# Mutating a minibinder against XisI

The target was the XisI protein from Herpetosiphon.

Target sequence: MAMPCPDTLGACTMQTVFDREQQQYMVVVAGWHGQHRIHQCLVHIAYHDERVWIHCDHTIHGIPERLIAAGIPASRILQVFPLASLRIP

Starting minibinder sequence: QNRLFLAFLKGLSRRAVYRLMKQAIRQGNVEEAERALRELLRQGGSISFTEMAYLIIDVIAAIISQKERRQ

Here is the predicted structure of the unmutated complex.
């Protein structure tokens, strides 16, 4: 089953898990959509070896563009397989 | 810890917190941006998941960009 993020914050919340010591940045969606428990990673970004590693991206494919806009060179941005970038917006 | 700034944020409307967050990002004040983001998440409200996700990504980008400058 595809696990797209709902477009509203209804019965779900977005929670951040930022660990600056380990350079791990996660966004988790948790809550309920109807009777279904929602608990999934929306975004997982790691920074190490002078590179930004995108481990999970269930957004509308905006992470690399926003990282570049913030001044991070495209050559330092890596999307890690499996195919998180193929998620449907 | 800037607990006084967090208390100040809790007295602001969601729109005011949003504006402070964007200003902090533009100014490179990553600490203020993260605190404002946490307040937006606490307030919740009418912000869509898509818009909230992009705000969070902008703060992550600012944190990482700050780390690159300090190398």
């Amino acid at each position: 089953m595809a696990m797209p993020c709902p477009d509203t914050l209804g019965a779900c919340t977005m929670q951040t898990v930022f660990d600056r010591e380990q350079q791990q940045y996660m966004v988790v969606v948790a809550g309920w959509h109807g009777q279904h428990r929602i608990h999934q990673c929306l975004v997982h970004i790691a920074y190490h070896d002078e590179r930004v590693w995108i481990h999970c991206d269930h957004t509308i494919h905006g992470i690399p563009e926003r990282l570049i806009a913030a001044g991070i060179p495209a050559s330092r941005i890596l999307q890690v397989f499996p195919l998180a970038s193929l998620r449907i917006p | 810890q800037n607990r006084l700034f967090l208390a100040f944020l809790k007295g602001l409307s969601r729109r005011a917190v949003y504006r402070l967050m964007k200003q902090a990002i533009r100014q490179g004040n990553v600490e203020e941006a993260e605190r404002a983001l946490r307040e937006l998440l606490r307030q919740g409200g009418s912000i869509s998941f898509t818009e909230m996700a992009y705000l969070i990504i902008d703060v992550i980008a600012a944190i990482i960009s700050q780390k690159e400058r300090r190398q």

All structures, gains, losses and neutral results described here were computed rather than measured.

## I56Q and D58N

The first design, I56Q with D58N, was a far poorer predicted binder than the start. On binder helix 4, I56 had nestled among target strand residues M14, T16, F18 and V27, while D58 formed a salt bridge with target R66. The mutant could not be placed reliably. A polar amide probably suited that greasy patch badly, although the lost charge may also have mattered.

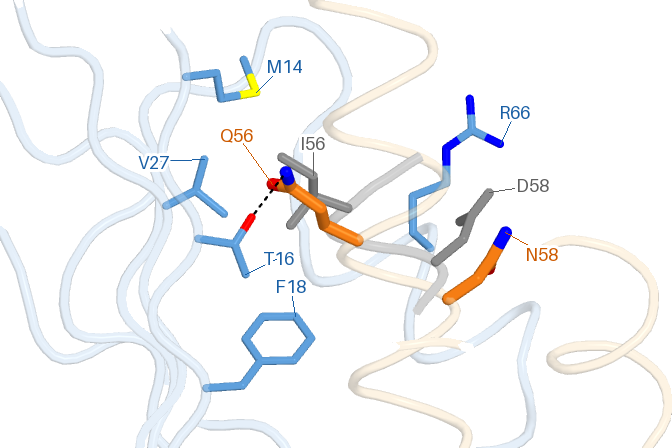
I56Q and D58N, with old side chains in gray, new ones in orange, and target M14, T16, F18, V27 and R66 in blue. The close-ups each come from a single predicted structure, whose polar contacts are dashed; the text goes by what most predictions agree on, which may be fewer bonds.

## T50E and K67Q

Together, T50E and K67Q in helix 4 ranked better and were carried forward. Position 50 traded a hydrogen bond with target D7 for one with the backbone of target I60, perhaps because glutamate could reach that loop. Q67 lay against target Q23, as the lysine had. Other contacts shifted too, and neither mutation could be credited alone.

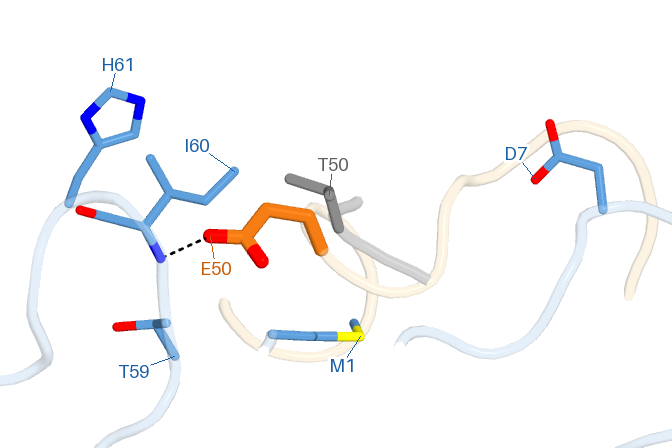
T50E with target D7, T59, I60 and H61.

## D58E and A61F

D58E with A61F came out far behind the best design so far in the prediction. E58 preserved the salt bridge to target R66, and F61 pressed against target A70 and I72, which alanine had only grazed. However, binder R38 and Y54 lost hydrogen bonds, suggesting that the bulky ring or the longer acid displaced the binder.

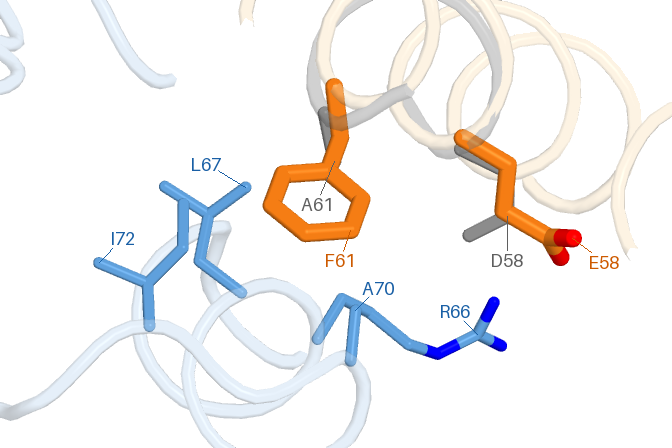
A61F and D58E with target R66, L67, A70 and I72.

## E68M

E68M alone was predicted to be helpful and was kept. Near the end of helix 4, the glutamate had made a hydrogen bond to target Y47 and a salt bridge to target R76. Methionine gave up both bonds but lay against those residues and target I72. A flexible, nonpolar side chain apparently fitted this edge better than a charge that is costly to strip of water.

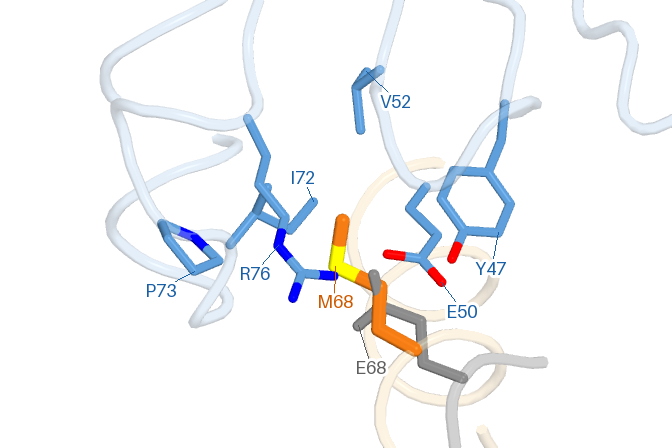
E68M with target Y47, I72 and R76.

## A53L and A61V

The design carrying A53L and A61V ranked worse. In helix 4, L53 reached beyond target M14 to V27, L42 and T59, while V61 retained alanine's contact with target L67. Binder F49 and I57 both lost contacts, so the extra bulk may have come at its neighbors' expense.

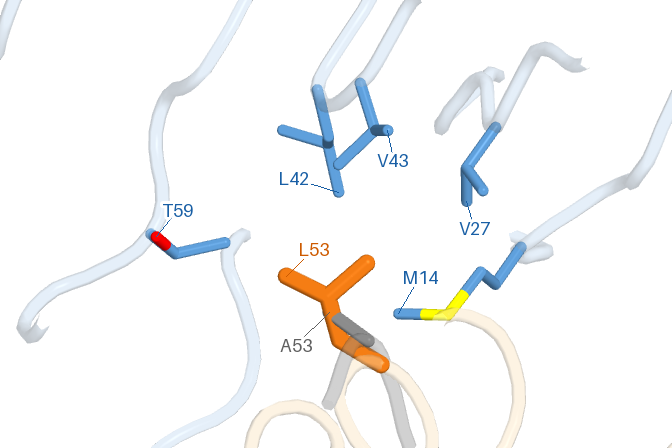
A53L with target M14, V27, L42 and T59.

## S48N and Y54D

Combining S48N with Y54D was computed to be unfavorable. Binder loop position 48 had no lasting contact either way. On helix 4, Y54 had rested against target T59, H61 and R66 and hydrogen-bonded to the backbone of target I60 and H61. Aspartate bonded to H61 and paired with R66, which probably could not replace the ring's packing and backbone bonds.

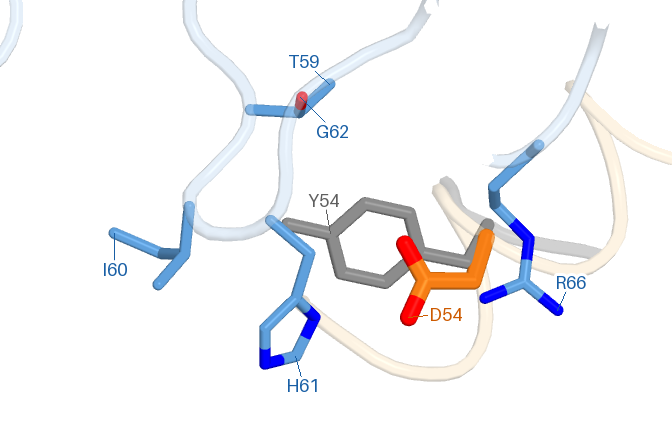
Y54D with target T59, I60, H61 and R66.

## R38Y and Y54W

R38Y plus Y54W gave a poorer predicted binder. On helix 3, R38 had no stable partner, and tyrosine merely brushed target T16 and F18. W54 stayed against target H61 and R66 but lacked the backbone hydrogen bonds, suggesting that an aromatic ring alone was not enough there.

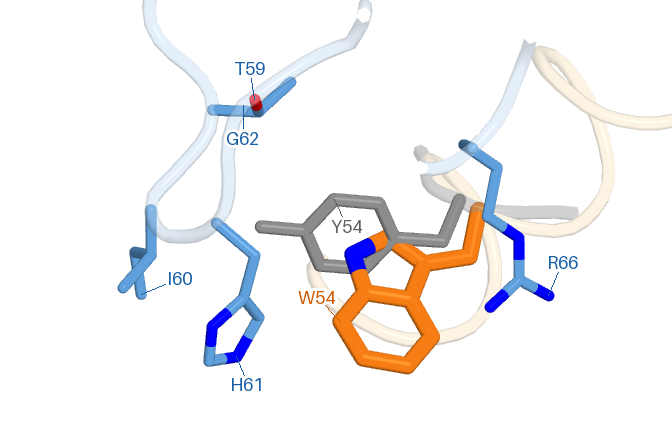
Y54W with target T59, I60, H61 and R66.

## S48A and A61N

With S48A and A61N, the design ranked far worse. Binder position 48 remained disengaged, and N61 touched target L67 as alanine had. Nearby, binder I57 lost target V43 and binder I64 lost target I72. A larger, polar group facing leucine seemed the likelier problem, though an effect on the binder's loop could not be excluded.

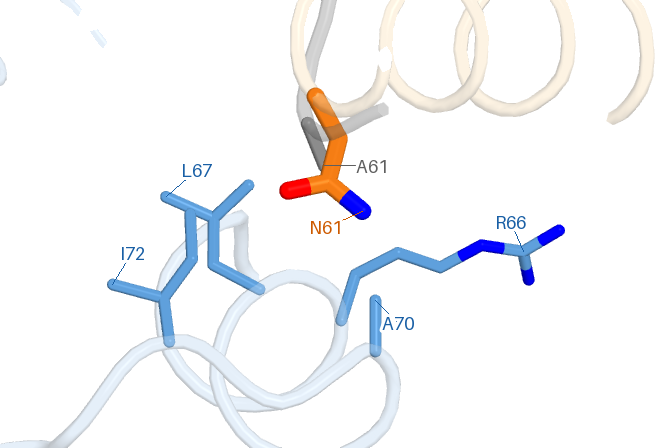
A61N with target R66, L67, A70 and I72.

## F49L and I57Q

F49L and I57Q, both in helix 4, were together predicted to be very harmful. F49 had covered target C5, C12, T13 and M14, whereas leucine made only a backbone hydrogen bond to target D7. Q57 gained hydrogen bonds to target T59 and G62 but lost isoleucine's contact with target V43. The new polar bonds apparently did not repay the lost hydrophobic packing.

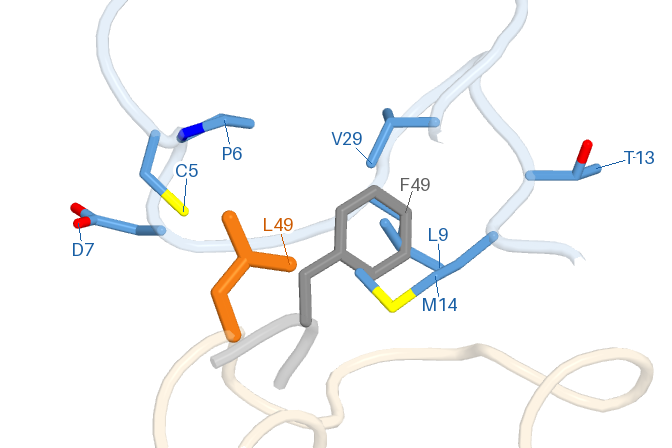
F49L with target C5, D7, T13 and M14.

## E31D and F49R

E31D with F49R came out ahead in the prediction and became the best design so far. On helix 3, D31 formed a salt bridge with target R20, where glutamate had found no regular partner. R49 lay along target M14 and V29, presumably using its aliphatic stem, and relinquished phenylalanine's other contacts. Either mutation could have supplied the gain.

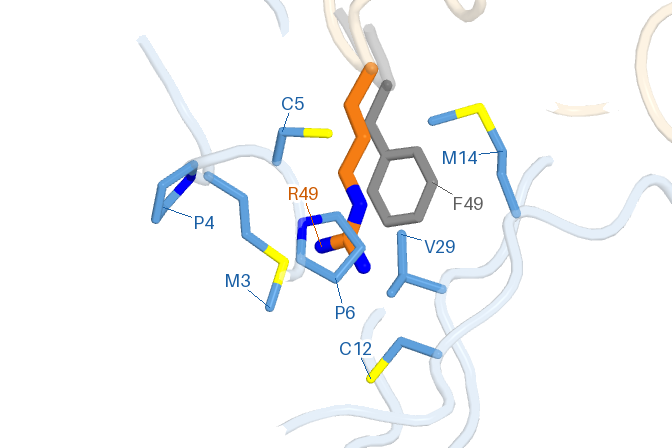
F49R with target C5, C12, M14 and V29.

## L37V and L41G

The helix 3 pair L37V and L41G was predicted to be harmless, but was not retained. Valine maintained leucine's contact with target F18, and glycine removed a side chain that had only skimmed target M14 and T16. Binder R38 and V59 now met F18 too, possibly compensating for the trimming.

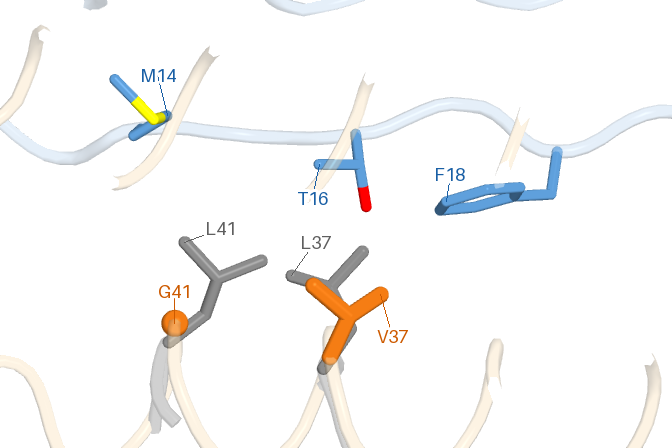
L37V and L41G with target M14, T16 and F18.

## E34L and R49E

A poorer predicted binder resulted from E34L and R49E. On helix 3, L34 touched target F18 and R20 but could not form glutamate's salt bridge with R20. E49 held on to target M14 while losing V29, and binder L37 slipped off target F18. The cost could have arisen at either mutated site.

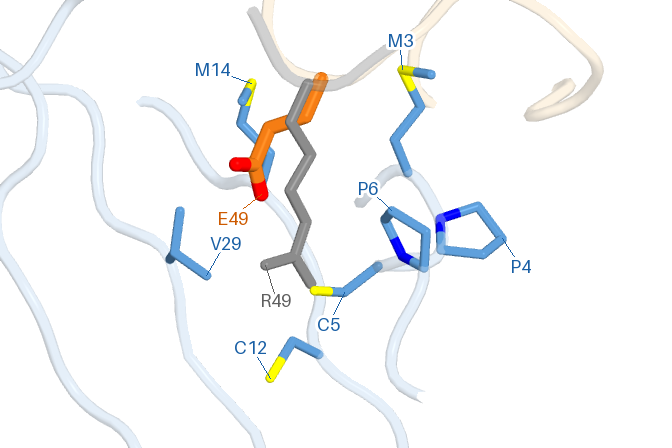
R49E with target M14 and V29.

## L41F and Y54W

Pairing L41F with Y54W was computed to be strongly unfavorable. F41 settled against target T16, which leucine had scarcely reached, while W54 again gave up target T59 and the backbone bonds to target I60 and H61. Both tryptophan designs had now fallen behind, pointing to a preference for tyrosine, although each carried a second mutation.

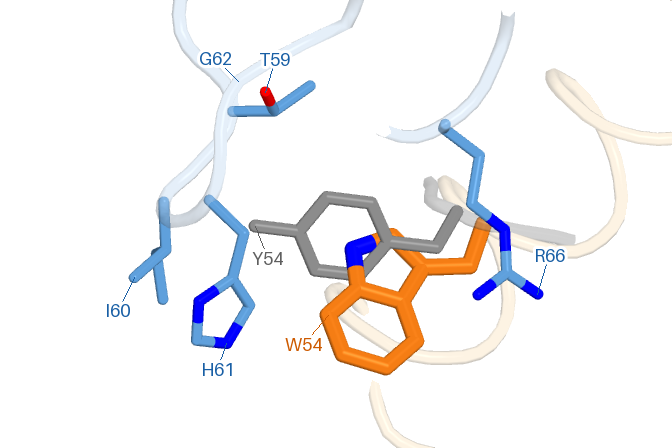
Y54W beside target T59, I60, H61 and R66.

## E34I and D58E

E34I with D58E ranked about level with the best design so far, which stayed in place. I34 leaned on target F18 and R20 without the salt bridge, and E58 no longer paired with target R66. Neither bridge therefore seemed essential here. In hindsight, this made A61F the likelier cause of the earlier drop with D58E.

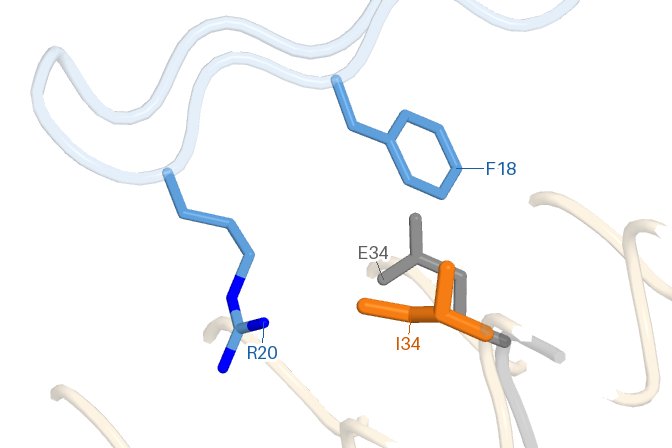
E34I with target F18 and R20.

## V59N

V59N was computed to be neutral and was not adopted. This helix 4 valine had been at the fringe of target F18, and asparagine made fuller contact. The position was probably exposed enough to tolerate a polar group.

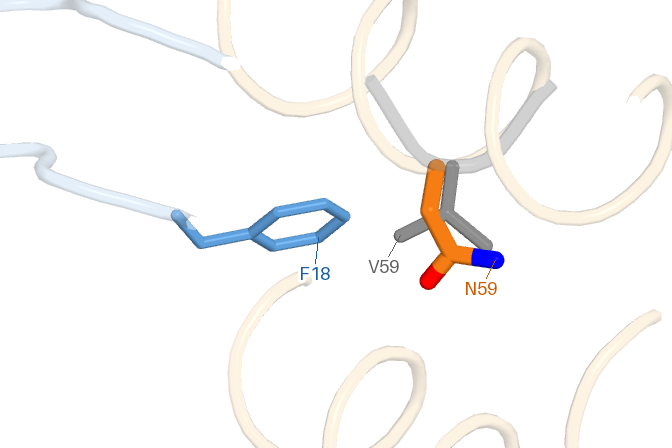
V59N with target F18.

## R49I and S65F

R49I and S65F left the ranking essentially unchanged and were not carried forward. I49 kept target M14 and exchanged V29 for the target stretch from P6 to L9. Farther along helix 4, F65 covered target G71 and I72, where serine had lightly touched A70 and I72. The contacts did not explain why this added packing brought no gain.

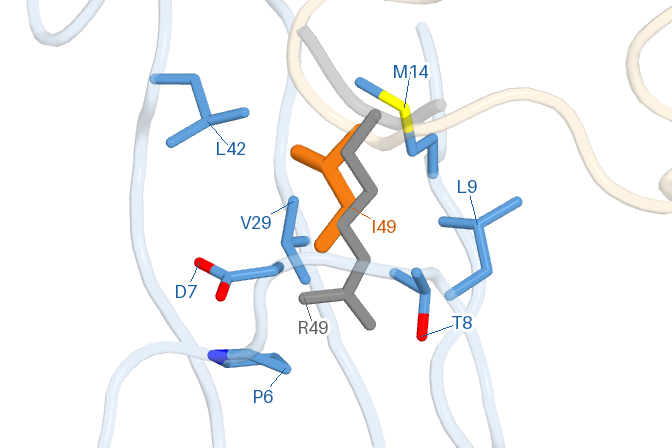
R49I with target P6, D7, T8, L9, M14 and V29.

## L37M

L37M made neither a better nor a poorer predicted binder, so leucine stayed. Methionine met target F18 just as leucine and valine had, suggesting that this helix 3 position accepted nonpolar side chains of various shapes.

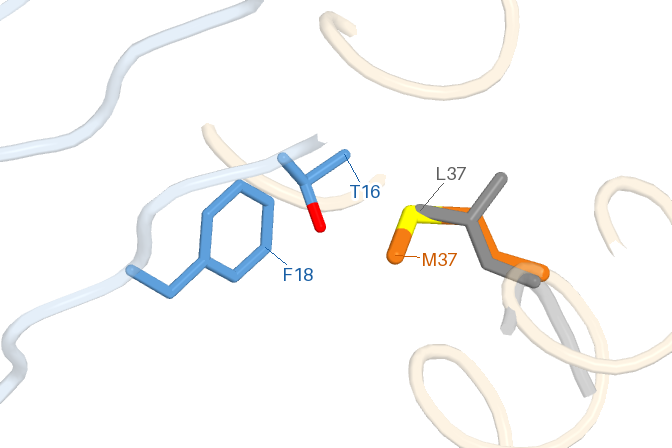
L37M with target T16 and F18.

## E34D and L41T

E34D with L41T ranked far worse. The shorter D34 kept the salt bridge to target R20 but no longer reached target F18, and T41 lost leucine's marginal contacts. Since isoleucine had been tolerated at 34, covering F18 may have mattered more than charge. Threonine, a poor helix former, could also have contributed, though glycine had been tolerated at 41.

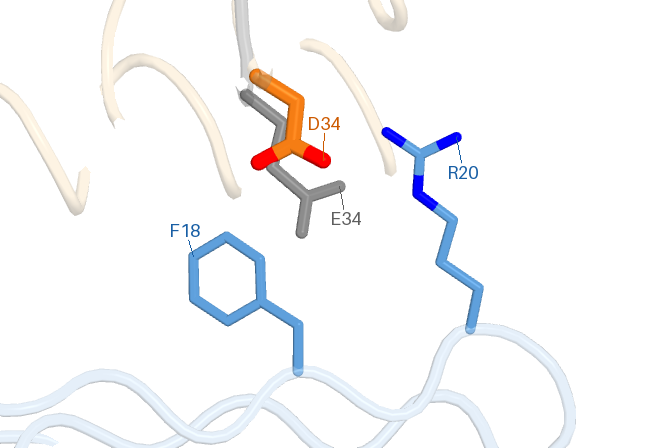
E34D with target F18 and R20.

## The final design: E31D, F49R, T50E, K67Q and E68M

The best design overall carried these five mutations and was a far better predicted binder than the start, with a confidently modelled interface.

Final sequence: QNRLFLAFLKGLSRRAVYRLMKQAIRQGNVDEAERALRELLRQGGSISREEMAYLIIDVIAAIISQQMRRQ

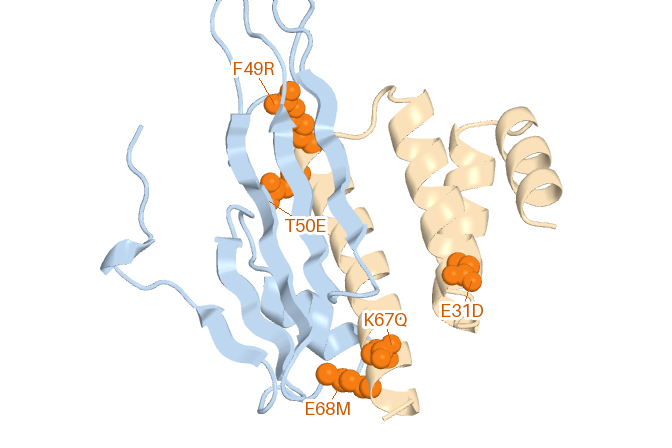
The final complex, with the target in pale blue, the binder in pale orange and the mutated side chains as orange spheres.

## What the predictions favored

The predictions favored a hydrophobic face on binder helix 4. Binder I56, I60 and I63 surrounded target F18, binder I57 met target V43 and I63, and binder I64 sat among target Y25, Y47, V52 and I72. Of these binder residues, only I56 and I57 were mutated. Methionine at binder position 68 extended that face and was the only gain traced to a single mutation.

Around this core, the preferred binder had tyrosine at 54 and glutamate at 50 to hydrogen-bond with the target's loop backbone, small alanines at 53 and 61, and arginine or isoleucine at 49. On helix 3, it had aspartate at 31 beside target R20, and side chains at 34 and 37 that reached target F18.

The changes to avoid, all inferred from paired mutations, were polar residues at 56 or 57, added bulk at 53 or 61, replacement of Y54, and shortening of E34 to aspartate. Extra contacts or salt bridges alone did not reliably improve predicted binding.